A tryptophan on a loop of the target, a DUF924 domain-containing protein from Alphaproteobacteria, was the landmark of this site: a loop and two helices of the starting 65-residue minibinder gathered around it.

Target sequence: MNMLTDSHDAVTADWAAALLDFWFNQVGEAGWWSHDPALDKLCAARFETLWAKKQALPPDAFLDRADDALAAVLLFDQLPRNMFRGAAQAFATDALARGVARGAIAQGYDIQIGGTGRLFFYMPFQHSEALEDQQLSLTLFEGAGDPQSLEFAREHHSIIARFGRFPHRNDALGRETRPEEREAASHGLHW

Starting binder: MSKVEEVIKYLETKDVDPDLSPPGGLLEKAVLKAIKEVGSDLSEDEIKEVMKLYKFVIISKMFKP

This is the structural model for those sequences.
């Protein structure tokens, strides 16, 4: 059951409800992995000021309700990738997102939310360049029982196991691309 | 050009962010939508091959700086 579809008044009064309605109902699956400049501008217009304000808070500030925690994970993990595409700032709150996700999982909020929302709780670990976080990502996605999501988690883990980092972030982070990373990129681009 | 190659070429025109992994069955949904848009009649084995190849297309973007 999607709690947002069951409470019209809560959506208009609550930053978390507004963010969840935006992401799951207005953006939806079609926008979740697309590079869309119009969507990026909309994300920034609606959430950049909120992001700047809320990132000063510790993870436990977002754990009063499952919806608060999910909205915070999206605010700190997902939305910066839209708002700050191509810049280091896209990754600046990744650690905060992981902190909220850890707390949420400890509270059982991932199970309480279920469905696709559960998988978004786990994405901060899949996005991490730390091998330990990638191992946690595999465990979490395996437990979710979604084979396609698990396959993607395995690919992310293999990249970190192989290179220790995600090469596609090198320009945004000002990192020199290694020869072995460049070689891997050329193989993947030519069928 | 094979049916599989035709669908993959269409999918390659989509501007996908490699740092945003699709949760759940979004990959399959994207592939099925592409097959419909291209108008190709693919077998189950051909659909599985498109799924495999498109996953590699998306993952390969993770190496592009």
């Amino acid at each position: 059951m999607n709690m947002l579809t069951d409470s019209h008044d809560a959506v208009t009064a609550d930053w978390a409800a507004a963010l969840l309605d935006f992401w799951f109902n207005q953006v939806g699956e079609a926008g979740w992995w697309s590079h869309d400049p119009a969507l990026d501008k909309l994300c920034a217009a609606r959430f950049e000021t909120l992001w700047a304000k809320k990132q000063a808070l510790p993870p436990d500030a977002f754990l009063d309700r499952a919806d608060d925690a999910l909205a915070a994970v999206l605010l700190f993990d997902q939305l910066p990738r839209n708002m700050f595409r191509g810049a280091a700032q896209a990754f600046a709150t990744d650690a905060l997102a992981r902190g909220v996700a850890r707390g949420a999982i400890a509270q059982g909020y991932d199970i309480q939310i279920g469905g696709t929302g559960r998988l978004f709780f786990y994405m901060p670990f899949q996005h991490s360049e730390a091998l330990e976080d990638q191992q946690l990502s595999l465990t979490l996605f395996e437990g979710a029982g979604d084979p396609q999501s698990l396959e993607f988690a395995r690919e992310h883990h293999s990249i970190i196991a192989r290179f220790g980092r995600f090469p596609h972030r090198n320009d945004a982070l000002g990192r020199e691309t290694r020869p072995e990373e460049r070689e891997a990129a050329s193989h993947g681009l030519h069928w | 050009m094979s049916k599989v190659e035709e669908v993959i070429k269409y999918l390659e025109t989509k501007d996908v962010d490699p740092d945003l992994s699709p949760p759940g069955g979004l990959l399959e949904k994207a592939v099925l939508k592409a097959i419909k848009e291209v108008g190709s009649d693919l077998s189950e084995d051909e659909i599985k091959e498109v799924m495999k190849l498109y996953k590699f297309v998306i993952i390969s973007k993770m190496f592009k700086p």

All structures and outcomes described here were computed from a model and, though plausible, have not been measured.

That tryptophan, Trp33, lay against the binder's Leu20, Pro22, Leu27, Tyr54 and Ile58. The binder's loop also offered acidic side chains to the target's Arg81, Arg85 and Arg169, while its third helix covered a largely nonpolar surface. In each step below, the replaced residues belonged to the binder and their contact partners to the target.

The first step put proline in place of Ser21 and valine in place of Ile59, and ranked worse than the start. The loop serine had hydrogen-bonded to Gln126, and the helical isoleucine had rested on Phe152 and Glu155. No reliable binding arrangement emerged, so the lost hydroxyl and the shorter nonpolar side chain were only possible causes.

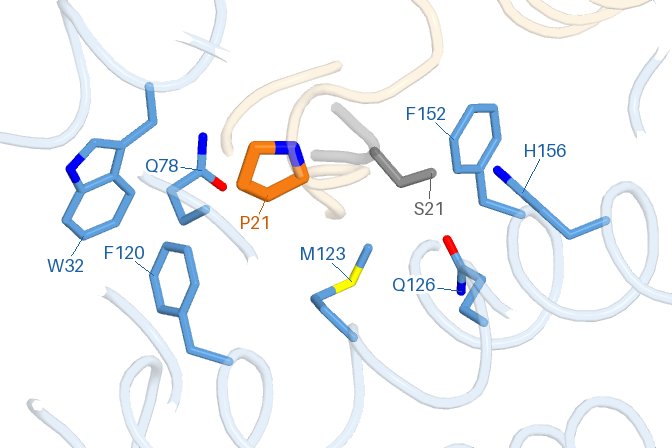
Proline in place of Ser21 near the target's Met123 and Gln126, with the old side chain gray, the new one orange and target residues blue. Here and below, any dashes link polar atoms that lie close in one sampled model; some don't hold up in repeat predictions, and the text doesn't count them.

Aspartate in place of Ser21, alanine in place of Val57 and glutamate in place of Lys61 were predicted to be strongly deleterious. Ser21 had touched Met123 and Val57 had touched Trp191, whereas Lys61 had hardly met the target. The new complex was uncertain, but a charge beside methionine or reduced cover for tryptophan could have been costly.

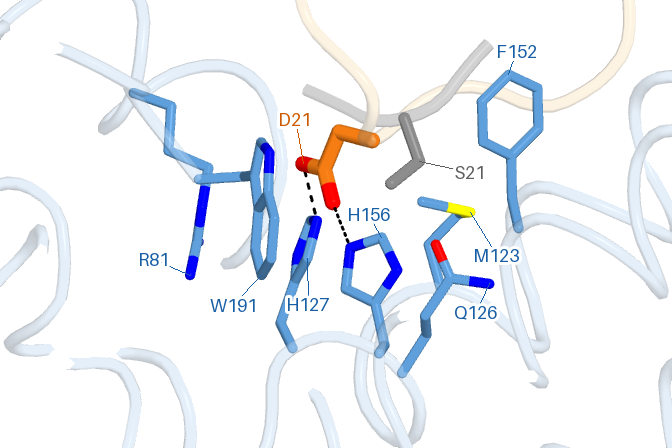
Aspartate in place of Ser21, near the target's Met123, Gln126 and His156.

Glutamate in place of Asp17, tyrosine in place of Lys29 and lysine in place of Pro65 ranked far worse. Asp17 had formed a salt bridge with Arg85, and Lys29 another with the target's Glu29; Pro65 was peripheral. Disturbing these charge pairs may have mattered, although the variant could not be placed with confidence.

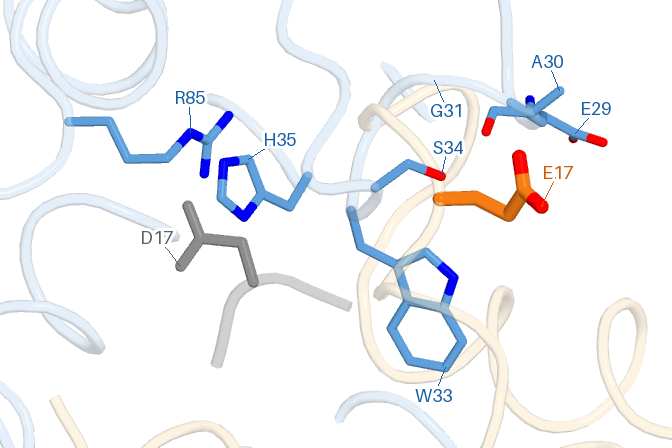
Glutamate in place of Asp17, overlaid on the earlier pose near the target's Trp33 and Arg85.

With asparagine in place of Leu20 and arginine in place of Lys55, the design was predicted to bind better. Leucine had lain against Trp32, Trp33 and Arg81; asparagine kept the Arg81 contact and hydrogen-bonded to Gln78 and Asn82, suggesting that an amide suited this partly polar spot. On the third helix, arginine exchanged lysine's salt bridge to Glu151 for packing against Glu151 and Phe152. Both replacements entered the running best, their separate contributions unknown.

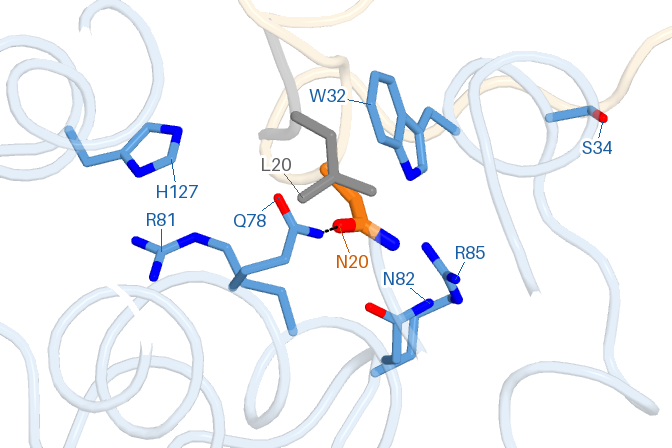
Asparagine in place of Leu20, near the target's Gln78, Arg81 and Asn82.

Isoleucine in place of Pro23 and leucine in place of Met62 had a large negative predicted effect. The proline had occupied a nonpolar patch formed by Leu119, Phe120 and Met123, and the methionine had reached among His156, Ile159, Phe166 and His168. Both replacements preserved hydrophobicity, which pointed to shape or backbone flexibility, but no dependable structure showed which position was responsible.

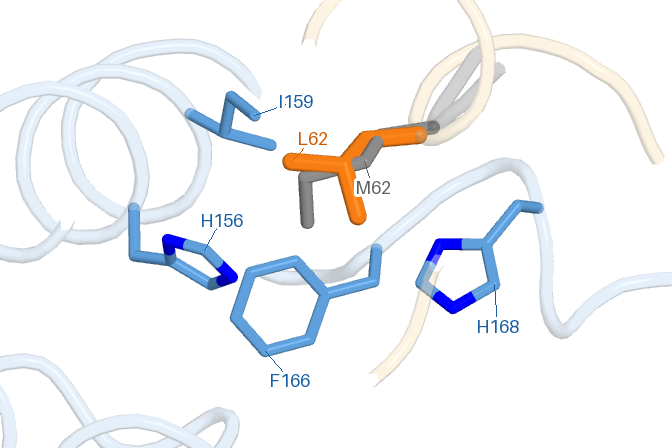
Leucine in place of Met62, near the target's His156, Ile159, Phe166 and His168.

Lysine in place of Pro22 and arginine in place of Pro65 were predicted to impair binding severely. Pro22 had nestled against Trp32 and Trp33, while Pro65 had only grazed the target. The new contacts were unresolved; a flexible, charged chain may have been a poor substitute for a rigid ring beside the tryptophans.

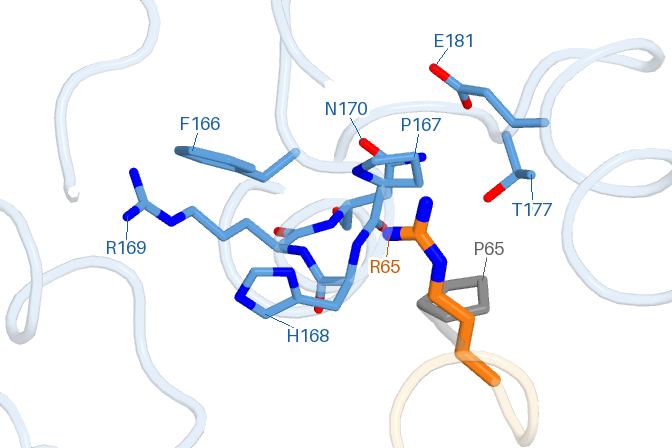
Arginine in place of Pro65, overlaid on the earlier pose near the target's Pro167 and Thr177.

Threonine in place of Val16 and asparagine in place of Gly25 ranked worse. Position 16 made only marginal contact before and after. The glycine backbone had hydrogen-bonded to Ser149, which asparagine merely brushed, and the bond from the binder's Asn20 to the target's Asn82 also disappeared. The entry to the second helix may have depended on glycine's conformational freedom.

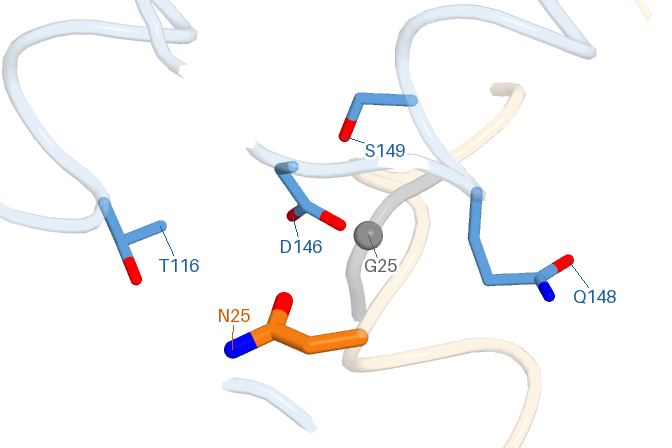
Asparagine in place of Gly25, near the target's Asp146, Gln148 and Ser149.

Glutamate in place of Asp19 and phenylalanine in place of Leu27 were predicted to be beneficial. The longer acid retained the salt bridges to Arg81 and Arg169 and now packed against Arg81, though backbone hydrogen bonds to Arg81 and His127 were lost. Phenylalanine kept leucine's partners, Trp33 and Phe152, and added Gln148. Fuller packing at either position could have explained the gain, and both joined the running best.

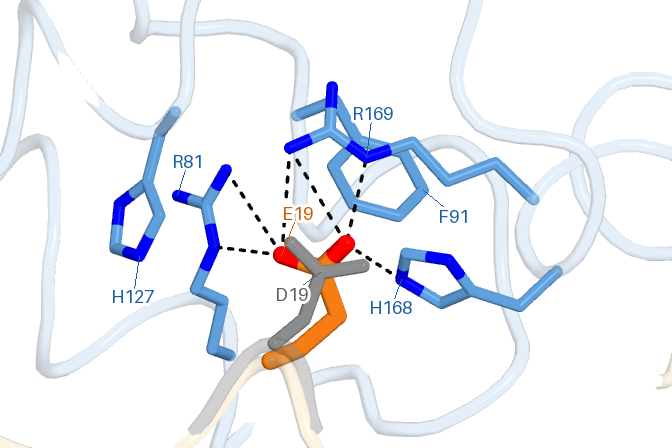
Glutamate in place of Asp19, near the target's Arg81, His168 and Arg169.

Leucine in place of Ile58 and tyrosine in place of Met62 gave a design predicted to bind far worse. Ile58 had bridged Trp33 and Phe152, and Met62 had paired its backbone with that of His168. Altered branching or a bulky ring might have unseated the third helix, but the modelled complex was too uncertain to tell.

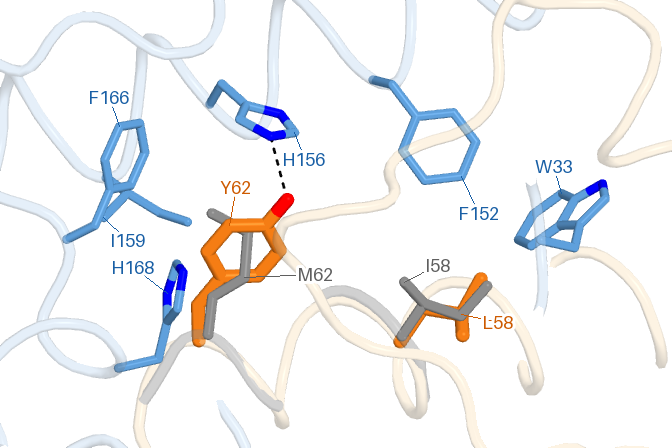
Tyrosine in place of Met62 and leucine in place of Ile58, near the target's Trp33, Phe152 and His168.

Asparagine in place of Asp15 and leucine in place of Met62 ranked far worse. Asp15 had held His35 through hydrogen bonds and packing, and no trustworthy arrangement showed what the neutral amide did instead. Suspicion of position 62 grew, although its replacement was again accompanied by another.

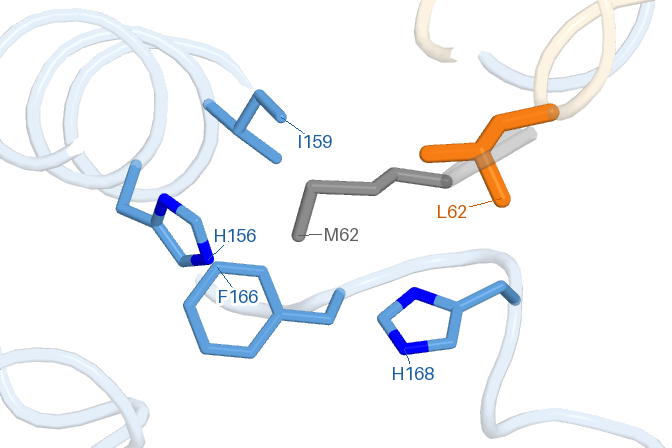
Leucine in place of Met62, overlaid on the earlier pose near the target's Ile159 and Phe166.

Isoleucine in place of Pro23 and leucine in place of Met62, repeated on the updated running best, were again predicted to be strongly deleterious. The same nonpolar contacts were at stake, and the binder's Glu19 and Phe27 did not secure a well-defined complex.

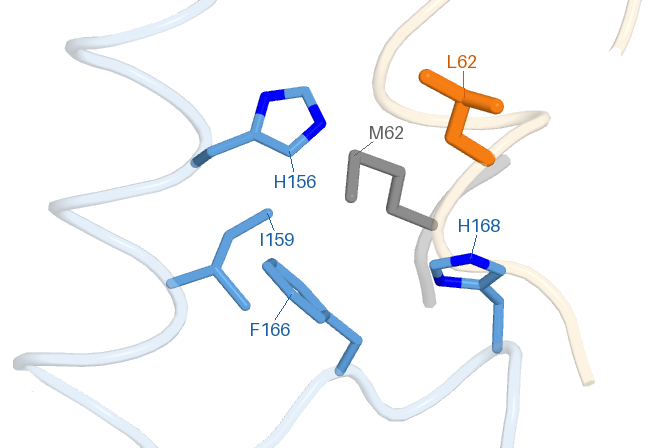
Leucine in place of Met62, overlaid on the earlier pose near the target's His156 and His168.

For tyrosine in place of Phe56 and arginine in place of Pro65, the predicted effect was sharply negative. Phe56 had leaned on Trp191, and Pro65 by now rested on Thr177. Both replacements added polarity, but these limited contacts did not explain so large a loss, and the variant's placement was unreliable.

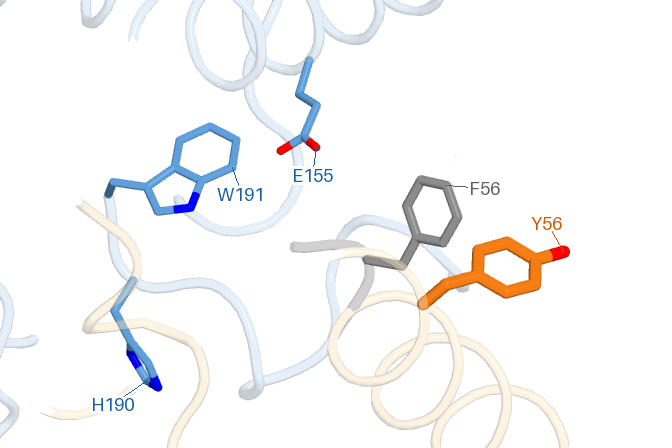
Tyrosine in place of Phe56, near the target's Glu155, His190 and Trp191.

Tyrosine in place of Pro22 and tryptophan in place of Phe63 were predicted to impair binding greatly. Pro22 had adjoined Trp32 and Trp33, while Phe63 had sat among nonpolar residues including Ile159, Phe163 and Ala184. Either larger ring may have lacked room, though no convincing complex was available to check.

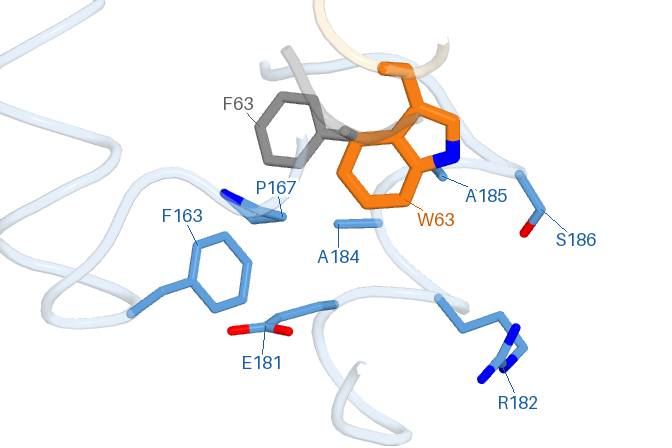
Tryptophan in place of Phe63, overlaid on the earlier pose near the target's Phe163 and Ala184.

Valine in place of Pro23 and tryptophan in place of Phe63 ranked far worse. Proline's packing against Leu119 and Phe120 was at issue, and the new contacts were again undefined. The tryptophan shared with the preceding step suggested crowding at position 63 without proving it.

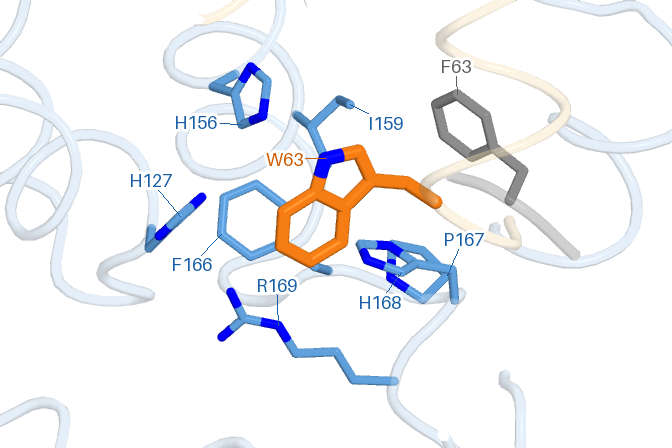
Tryptophan in place of Phe63, overlaid on the earlier pose near the target's Ile159 and Pro167.

Isoleucine in place of Pro23, arginine in place of Lys29 and glutamate in place of Lys64 were predicted to improve binding, and all were kept. Isoleucine stayed on Leu119 and Phe120 while trading Met123 for Thr116. Arginine preserved the salt bridge to the target's Glu29, and position 64 remained marginal. The binder's loop also gained hydrogen bonds to the target's Trp33, Gln126 and His127, perhaps by settling differently. Isoleucine was thus tolerated here, making leucine at position 62 the likelier cause of their earlier joint losses.

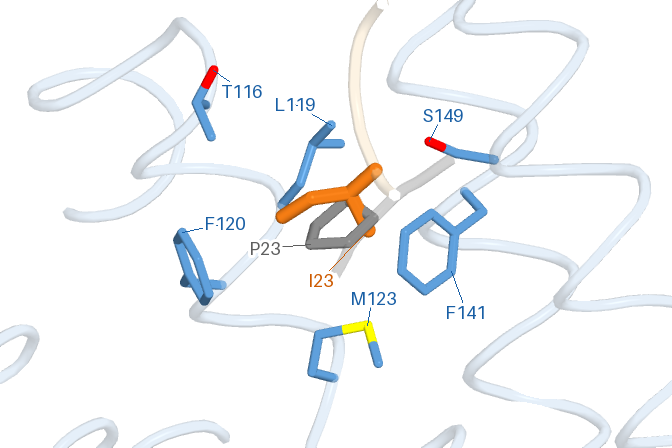
Isoleucine in place of Pro23, near the target's Thr116, Leu119 and Phe120.

This design, carrying Glu19, Asn20, Ile23, Phe27, Arg29, Arg55 and Glu64, was the best overall. It ranked far better than the start, with a confidently predicted interface.

Final binder: MSKVEEVIKYLETKDVDPENSPIGGLFERAVLKAIKEVGSDLSEDEIKEVMKLYRFVIISKMFEP

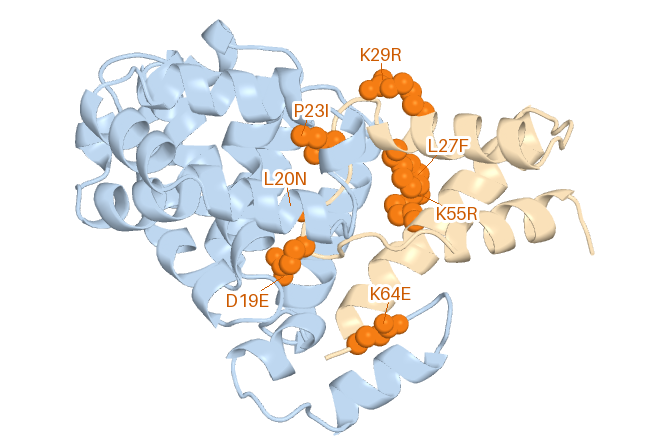
The final complex, with the target pale blue, the binder pale orange and side chains that differ from the start as orange spheres.

Against this target, the predictions favored a binder loop with acids at positions 17 and 19 facing the arginines, small polar side chains at 20 and 21 for the target's Gln78 and Gln126, proline at 22, a nonpolar residue at 23 and glycine at 25. On the binder's helices, they favored Phe27 and Ile58 against the target's Trp33 and Phe152, a positive charge at 29, and Met62 and Phe63 around the target's Ile159. Although no replacement was tested alone, the predictions argued against giving up the binder's Ser21 or Pro22, putting a branched or aromatic side chain at 62, or enlarging the ring at 63.